# Nanobody mutations against a phosphotyrosine protein phosphatase I domain-containing protein

The target is a phosphotyrosine protein phosphatase I domain-containing protein from Bacteroidota.

Target sequence: MIKNIILSILVIYTIFACETNSKSKEIVFVCTHGAARSPIATAYFNKLAKEHNLNYHAVFRGTEPDSSLTQETVNGLAIDGFDTKNWKPEKVTMNDIEKANKVITFDCSVPSASADEMIEWNGTPSISKDYNIARDVIKNHVEQLIEKLKKE

Starting nanobody: QVQLVESGGGLVQAGASLRLSCAASGSISDSGGSAFGWYRQAPGKQRELVAAILAADDYTNYADSVKGRFTISRDRAKNMVYLQMNSLKPEDTAVYYCNFDFQGGSSYYESWGQGTQVTVSS

Predicted complex (target, then binder):
């Protein structure tokens, strides 16, 4: 009786350990407000990573987050086929940076000493002036990142 | 939170077909890069992706080892995800897991079923 219980517990523990080994790696996109550039990058990264069967996912953060995405971002992403219902900017934390496989910043600063790899994508054109131009710049950066991740 | 229950596994001869079903319940989002997937794990091996279907637009992706033989599909009205497995080979022997991968912008989670055994004898 007791031996059978102990053996069952060991089998369950082994199954748990195997499942954690395949966990998706996190990319953190950060801009100041978390409301335009980083949500656009997150949307395209997650779509392209799945299309290429990469075991990565992305989330977005702000250093000084707004309460919601900008209207231009919501409208532009909806036209592009993304549903951003319930997307809310959240403040970047030290835990986000420490757990991330990569942290990618858009013209803002985060503590670099805590991240494994930091990448800067500076100079994105204004989303509010021209969503399509800004989106295409961001999308091109994401596509280059996807090609890099395929080789790792 | 999404709960997933697989069914349809079993023991079959090489060359046979099986259809796996995954019943999904709970709060399912069809947004962003969220996806349902079938993964498999053979004894002593890492769990691997077999097929994925994007929740928003039903775009599908397959592992090279199953392309042309397996088909993932979804019945949105019934919240069912299927894996049609044709021309089965002994190397397809594994526990097959249904997965839902929620990618909601600022948040991410994975939900997994308990798995269904598929055994293909030569």
């Amino acid at each position: 009786m007791i031996k059978n219980i102990i053996l069952s517990i060991l089998v369950i523990y082994t199954i748990f350990a195997c499942e954690t080994n395949s966990k998706s790696k996190e990319i953190v996109f950060v801009c100041t407000h978390g409301a335009a550039r980083s949500p656009i990058a997150t949307a395209y990264f997650n779509k392209l990573a799945k299309e290429h069967n990469l075991n990565y996912h992305a989330v977005f953060r702000g250093t000084e987050p707004d309460s919601s995405l900008t209207q231009e971002t919501v409208n532009g992403l909806a036209i592009d086929g993304f549903d951003t219902k319930n997307w809310k900017p959240e403040k970047v934390t030290m835990n986000d940076i420490e757990k991330a496989n990569k942290v990618i910043t858009f013209d803002c600063s985060v503590p670099s000493a805590s991240a494994d790899e930091m990448i800067e994508w500076n100079g994105t054109p204004s989303i509010s002036k021209d969503y399509n131009i800004a989106r295409d710049v961001i999308k091109n950066h994401v596509e280059q990142l996807i090609e890099k991740l395929k080789k790792e | 939170q999404v709960q997933l229950v697989e069914s349809g596994g079993g023991l079959v001869q090489a060359g046979a077909s099986l259809r796996l079903s995954c019943a999904a319940s709970g709060s399912i989002s069809d947004s962003g890069g969220s996806a349902f997937g079938w993964y498999r794990q053979a004894p002593g091996k890492q769990r691997e992706l077999v097929a994925a279907i994007l929740a928003a637009d039903d775009y599908t992706n397959y592992a090279d080892s199953v392309k042309g033989r397996f088909t993932i599909s979804r019945d949105r009205a019934k919240n069912m995800v299927y894996l049609q497995m044709n021309s089965l080979k002994p190397e397809d022997t594994a526990v097959y897991y249904c997965n839902f991968d929620f990618q909601g912008g600022s948040s991410y989670y994975e939900s997994w079923g308990q798995g269904t055994q598929v055994t293909v004898s030569s």

Every structure and binding outcome here is a computer prediction, not a measurement.

## Round 1

In the binder's CDR3, Tyr108 rests against target Ser24 and His57. What does Y108N do?

The variant ranks lower, and the starting design remains the baseline. No reliable pose emerges, but asparagine probably lacks the broad surface that the aromatic ring offers His57.

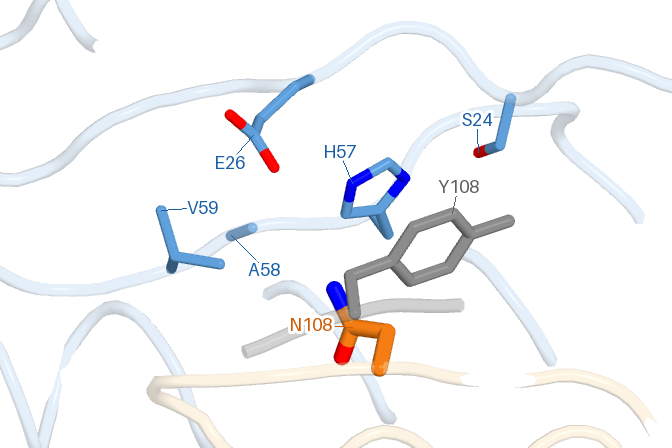
Y108N near target Ser24, His57 and Val59, with the old side chain gray, the new one orange and target residues blue. These views use one predicted model apiece and draw its polar contacts as dashes; some don't hold up in repeat predictions, and the text doesn't count them.

## Round 2

The backbone of CDR3 Gly104 hydrogen-bonds to target Trp87. How does G104R fare?

It is predicted to improve binding and joins the baseline. Arg104 only grazes target Asn86, but binder Gly105 trades its backbone bond with target Phe60 for bonds with Asn86 and Lys88. The benefit may come from a resettled loop more than from arginine's charge.

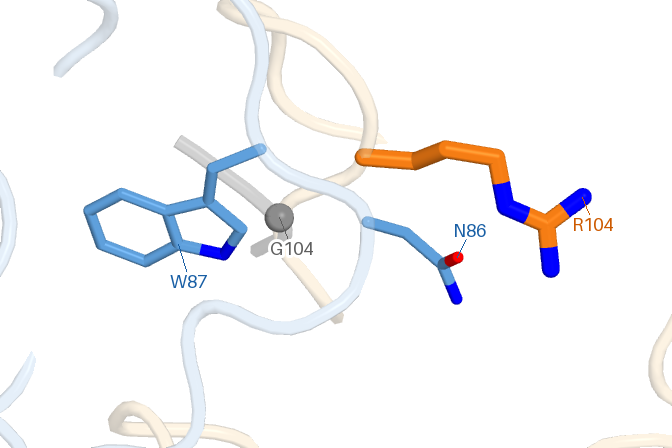
G104R beside target Asn86 and Trp87.

## Round 3

CDR1 Ser29 lightly touches target Asp83, while CDR3 Gln103 hydrogen-bonds to target Asn46 and lies against Trp87. What follows from S29G/Q103S?

Predicted binding is much weaker, and the binder's placement becomes uncertain. Serine may be too short to replace glutamine's contacts, though the two mutations cannot be judged separately.

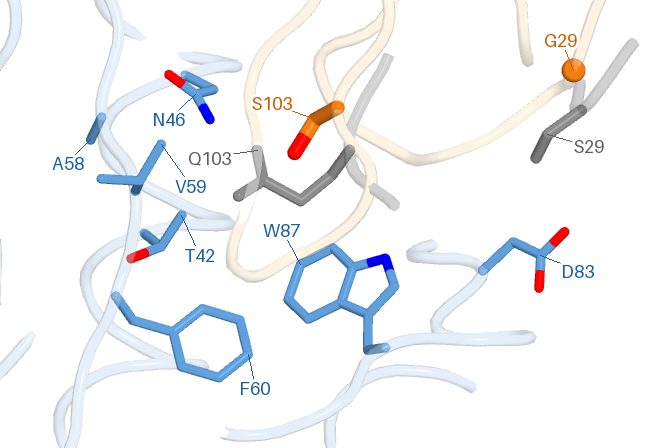
S29G/Q103S with target Asn46, Asp83 and Trp87.

## Round 4

CDR3 Ser106 hydrogen-bonds with target Phe60, Arg61, Lys88 and Glu90, and binder Tyr108 leans on target His57. How does S106L/Y108A compare with the baseline?

It ranks far lower, with no dependable pose. Leucine cannot make serine's side-chain hydrogen bonds and alanine removes the ring, so either change could be responsible.

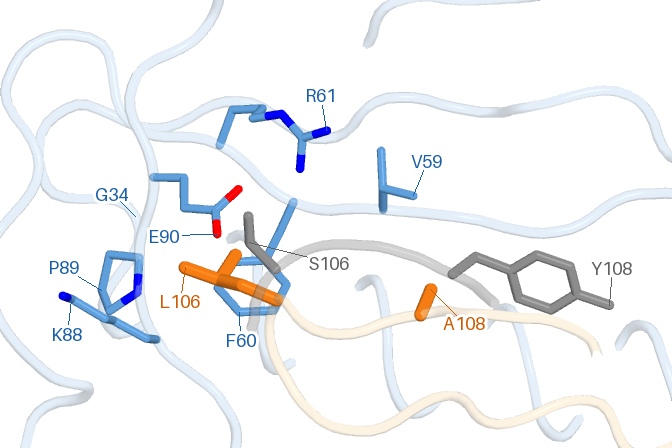
S106L/Y108A laid onto the earlier pose, near target Phe60, Arg61 and Glu90.

## Round 5

Ser107 in CDR3 hydrogen-bonds to target Arg61. What is the effect of S107E?

The predicted effect is positive, and the mutation is carried forward. Glu107 forms a salt bridge with Arg61, which plausibly outweighs repulsion from nearby target Glu26. Elsewhere, binder Gly32 gains a backbone bond with target Gly81, while binder Ser106 loses its side-chain bond to the backbone of target Phe60.

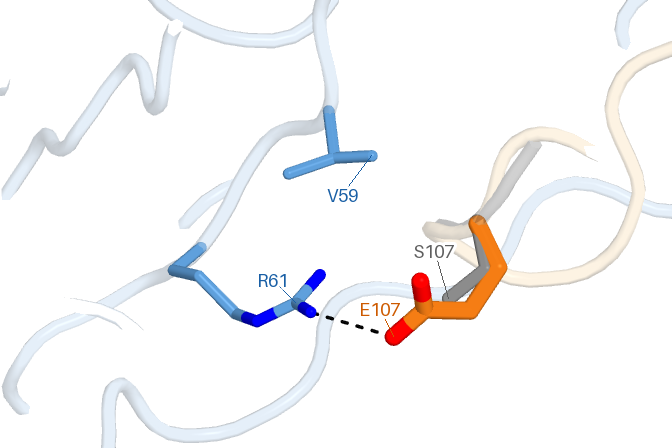
S107E by target Val59 and Arg61, with the old binder laid onto the new pose.

## Round 6

CDR1 Gly32 now pairs backbone to backbone with target Gly81. What happens with G32L?

This mutation is predicted to impair binding severely. The complex is too uncertain to inspect, but such a close approach may depend on glycine's small size or flexibility.

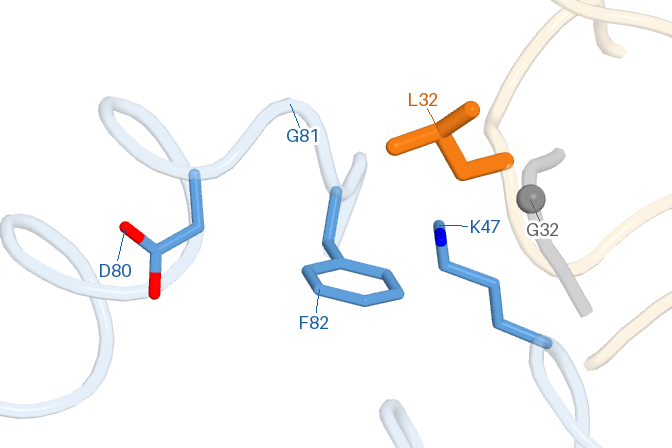
G32L near target Lys47, Gly81 and Phe82.

## Round 7

In CDR3, Arg104 grazes target Asn86, while Tyr108 now lies against target Asn46 and His57 and hydrogen-bonds to Lys50. Where does R104G/Y108A rank?

It ranks far lower than the baseline and cannot be placed reliably. The pair undoes the favorable mutation of round 2 and removes the aromatic ring, so both changes may contribute.

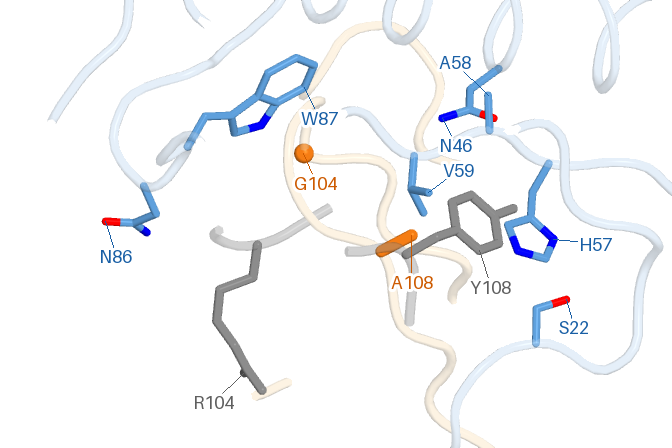
R104G/Y108A laid onto the earlier pose, with target Asn46, His57 and Asn86.

## Round 8

CDR3 Asp101 sits against target Lys50 in a salt bridge, and binder Tyr108 contacts target Asn46, Lys50 and His57. What does D101E/Y108T bring?

The predicted effect is strongly negative, and no trustworthy pose results. Glutamate keeps the charge but may position it poorly, and threonine cannot cover the same surface as tyrosine. Their shares of the loss are unknown.

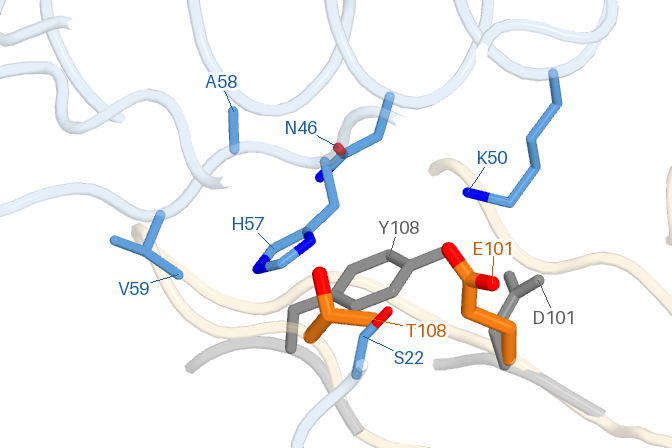
D101E/Y108T laid onto the earlier pose, with target Asn46, Lys50 and His57.

## Round 9

CDR1 Ser31 rests on target Asp83 and hydrogen-bonds to its backbone, whereas CDR3 Glu110 has no consistent target contact. How does S31D/E110D fare?

Predicted binding is far weaker. Asp31 lies against target Phe82 and Asp83 without the hydrogen bond, and Asp110 remains unengaged. The bonds from binder Ser29 to target Asp83 and from binder Gln103 to target Asn46 also disappear. An acid beside Asp83 is a plausible cause, although S31D is not tested alone.

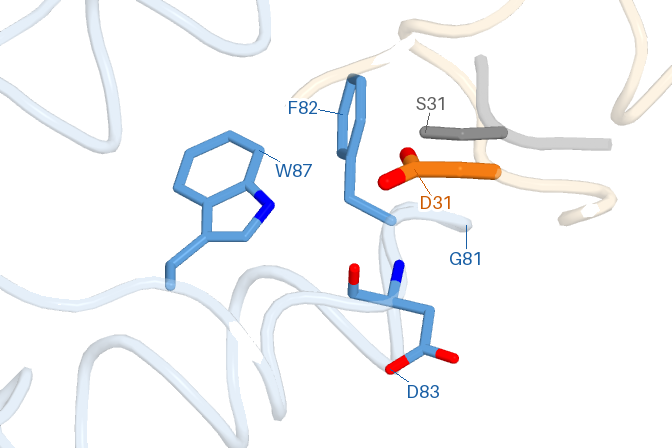
S31D next to target Phe82 and Asp83.

## Round 10

In CDR1, Ser31 bonds to the backbone of target Asp83, and Gly33 skims target Asn46, Lys47, Lys50 and Phe82. What comes of S31G/G33D?

The pair ranks lower. Asp33 settles against target Ala43 and Phe82, and its backbone bonds to Lys50, but Gly31 keeps only faint contacts and binder Gln103 loses its bond to target Asn46. The new contacts apparently fail to repay those lost.

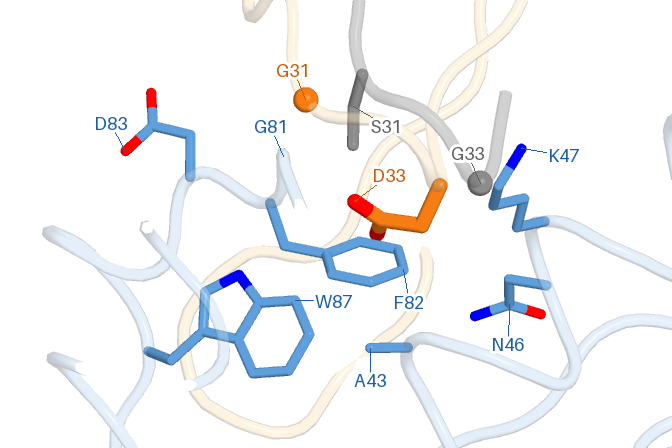
S31G/G33D among target Ala43, Asn46, Phe82 and Asp83.

## Round 11

CDR3 Glu107 forms a salt bridge with target Arg61 close to target Glu26, while binder Ser111 makes no lasting target contact. What does E107N/S111T do?

Predicted binding is much stronger, and both mutations enter the baseline. Asn107 hydrogen-bonds to Arg61, and binder Ser106 regains its side-chain bond to the backbone of target Phe60. A neutral amide may hold Arg61 without repelling neighboring acids. Thr111 finds no steady partner on the target, but an indirect contribution cannot be excluded.

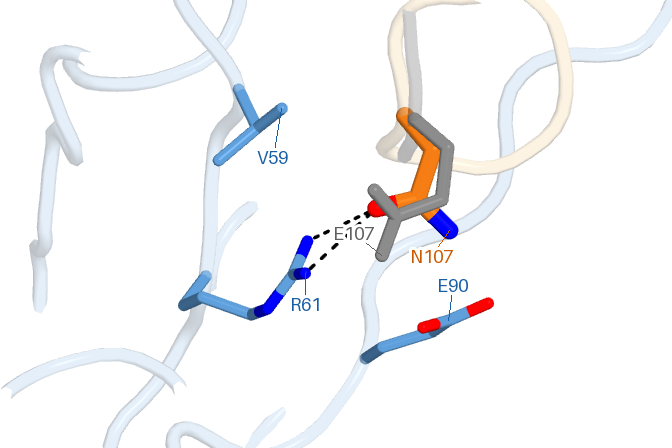
E107N with target Val59, Arg61 and Glu90.

## Round 12

Asp101 in CDR3 pairs its charge with target Lys50. How does D101L change the ranking?

The variant ranks far lower. Leu101 still touches Lys50 but cannot form the salt bridge, suggesting that nonpolar contact is a poor substitute for an opposite charge here.

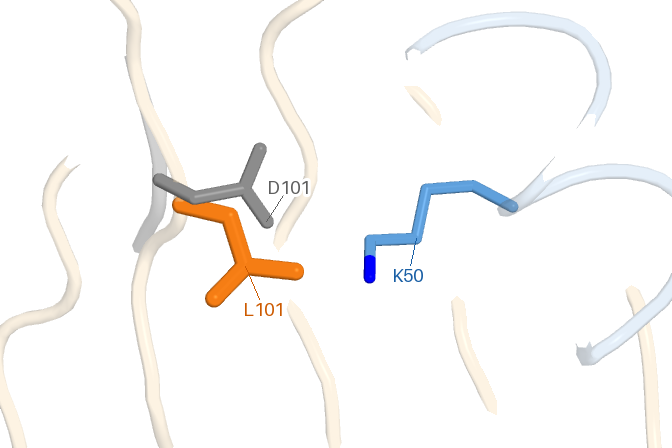
D101L beside target Lys50.

## Round 13

CDR3 Asn107 hydrogen-bonds to target Arg61. What is the result of N107D?

It is predicted to impair binding. Asp107 makes a salt bridge with Arg61 but also sits near the negative charge of target Glu90. Since aspartate and asparagine are nearly the same shape, the charge seems to cost more than it gains.

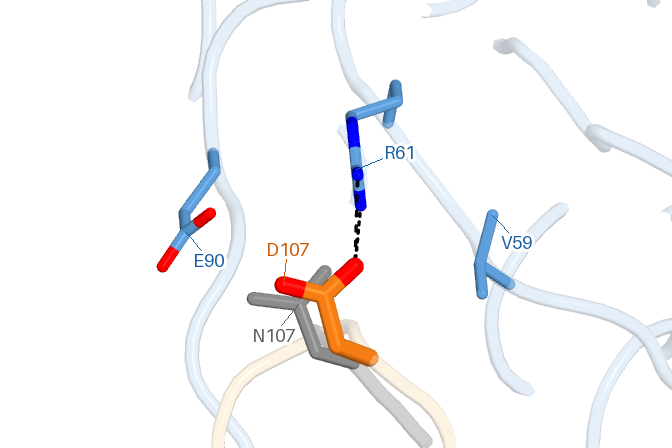
N107D near target Arg61 and Glu90.

## Round 14

CDR2 Asn61 bonds to the backbone of target Lys50 and touches Asn53, while CDR3 Ser106 bonds with target Phe60, Arg61, Lys88 and Glu90. How does N61L/S106Y fare?

The predicted effect is strongly negative, leaving the pose unresolved. Leucine has no side-chain hydrogen-bonding group, and tyrosine may be too bulky for serine's niche. Either could account for the drop.

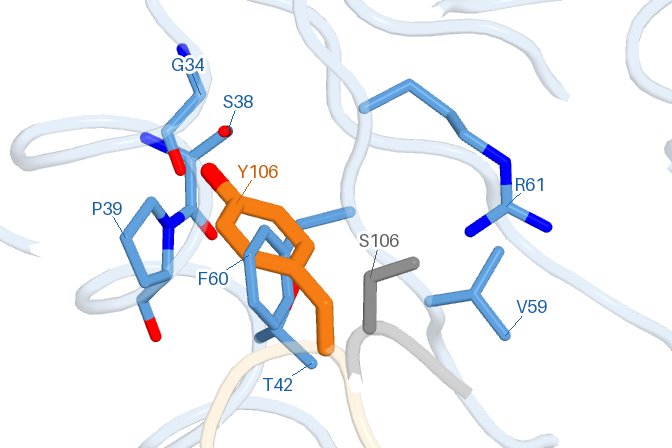
S106Y laid onto the earlier pose, near target Pro39, Phe60 and Arg61.

## Round 15

Binder Ser106 uses its backbone to reach target Phe60, Arg61 and Lys88, and its hydroxyl to reach Phe60, Arg61 and Glu90. What happens with S106G?

Predicted binding is much weaker. Gly106 retains the backbone bonds, and both it and binder Asn107 bond to target Glu90. The loss therefore probably reflects the missing hydroxyl and side-chain packing, perhaps together with a looser loop.

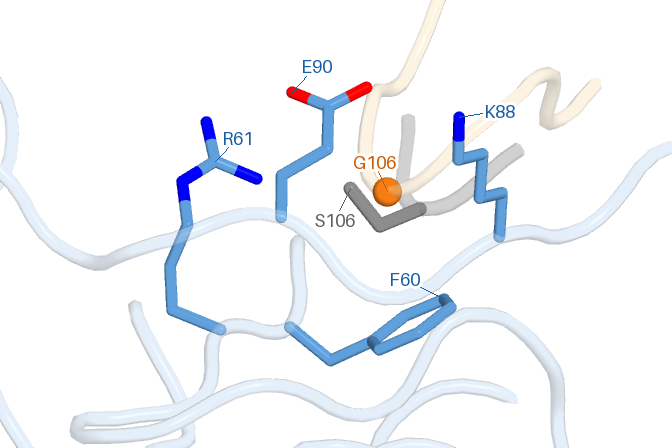
S106G among target Phe60, Arg61, Lys88 and Glu90.

## Round 16

In CDR2, Asn61 hydrogen-bonds to the backbone of target Lys50 and rests against Asn53. Where does N61Y rank?

It ranks far lower. Tyr61 contacts target Glu51 and Asn53 but lacks the hydrogen bond, and binder Leu54 loses its contact with target Lys50 and Glu51. The larger ring may push CDR2 away from the end of this target helix.

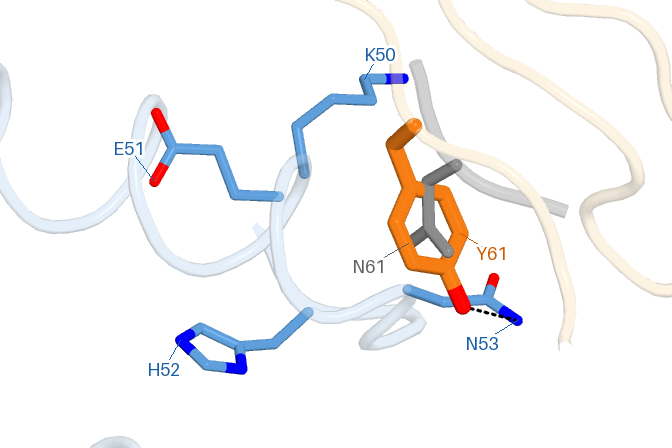
N61Y by target Lys50, Glu51 and Asn53.

## Round 17

CDR3 Gln103 hydrogen-bonds to target Asn46 and lies against Trp87. What follows from Q103L?

The mutation is predicted to impair binding greatly. Leu103 keeps the Trp87 contact but cannot bond to Asn46. Despite some new contacts elsewhere, binder Ser31 and Gly32 also lose their bonds to the target backbone. Glutamine's amide may thus help seat CDR1 as well as CDR3.

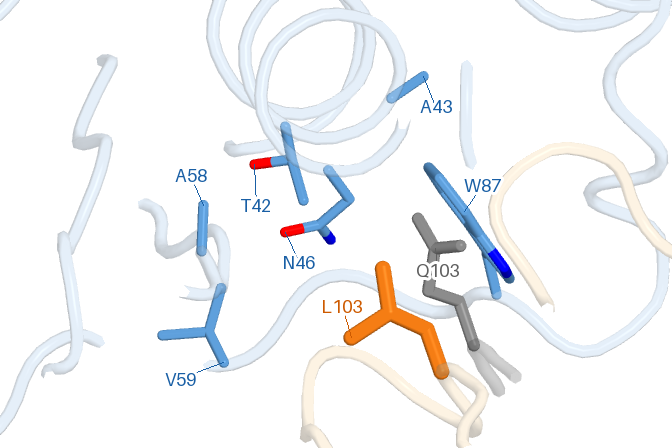
Q103L with target Asn46 and Trp87.

## Round 18

Asn99 in CDR3 makes only glancing contact with target Lys50. What does N99S do?

Predicted binding is essentially unchanged, so the baseline keeps asparagine. Ser99 has no stable target contact, which suggests a peripheral position. Binder Gln1, Phe102 and Arg104 pick up contacts with target Glu19, without evident benefit.

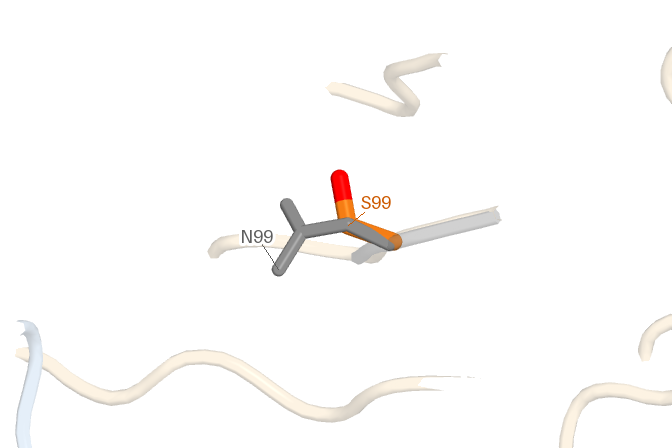
N99S with the old binder laid onto the new pose and no target residue close enough to draw.

## The best design and what the target favors

The best design carries G104R/S107N/S111T relative to the start. It ranks far higher than the starting nanobody, and its interface is predicted with confidence.

Final sequence: QVQLVESGGGLVQAGASLRLSCAASGSISDSGGSAFGWYRQAPGKQRELVAAILAADDYTNYADSVKGRFTISRDRAKNMVYLQMNSLKPEDTAVYYCNFDFQRGSNYYETWGQGTQVTVSS

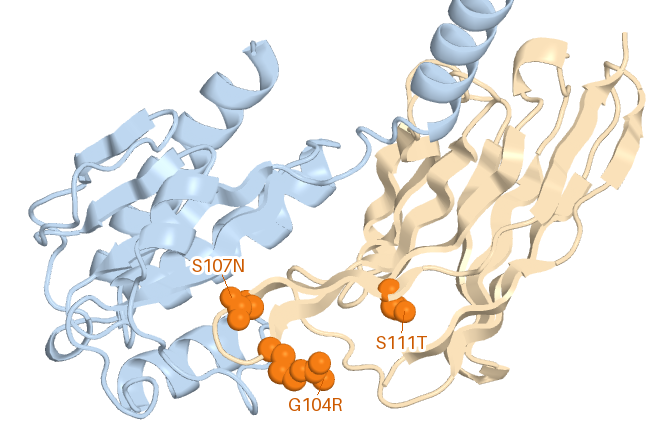
The final complex, with the target pale blue, the binder pale orange and the side chains changed by G104R/S107N/S111T as orange spheres.

The predictions favor a CDR3 whose backbone, at Gly105 and Ser106, pairs with that of target Phe60, Asn86 and Lys88. Binder position 106 suits serine's small hydroxyl side chain, and 107 a neutral amide that meets target Arg61 amid acidic neighbors. Binder Asp101 supplies the charge for target Lys50, and binder Gln103 the amide for target Asn46. Arginine is preferred to glycine at binder position 104, probably for loop shape. The ring of binder Tyr108 appears worth keeping against target His57, since every variant lacking it ranks lower, though only one changes it alone.

Outside CDR3, the predictions favor binder Asn61 against the backbone of target Lys50, and small residues at binder positions 31 and 32, serine and glycine, beside target Asp83 and Gly81. They disfavor bulk at binder positions 32 and 61, leucine in place of the polar groups at 101 and 103, loss of the side chain at 106, and an acid in place of the amide at 107.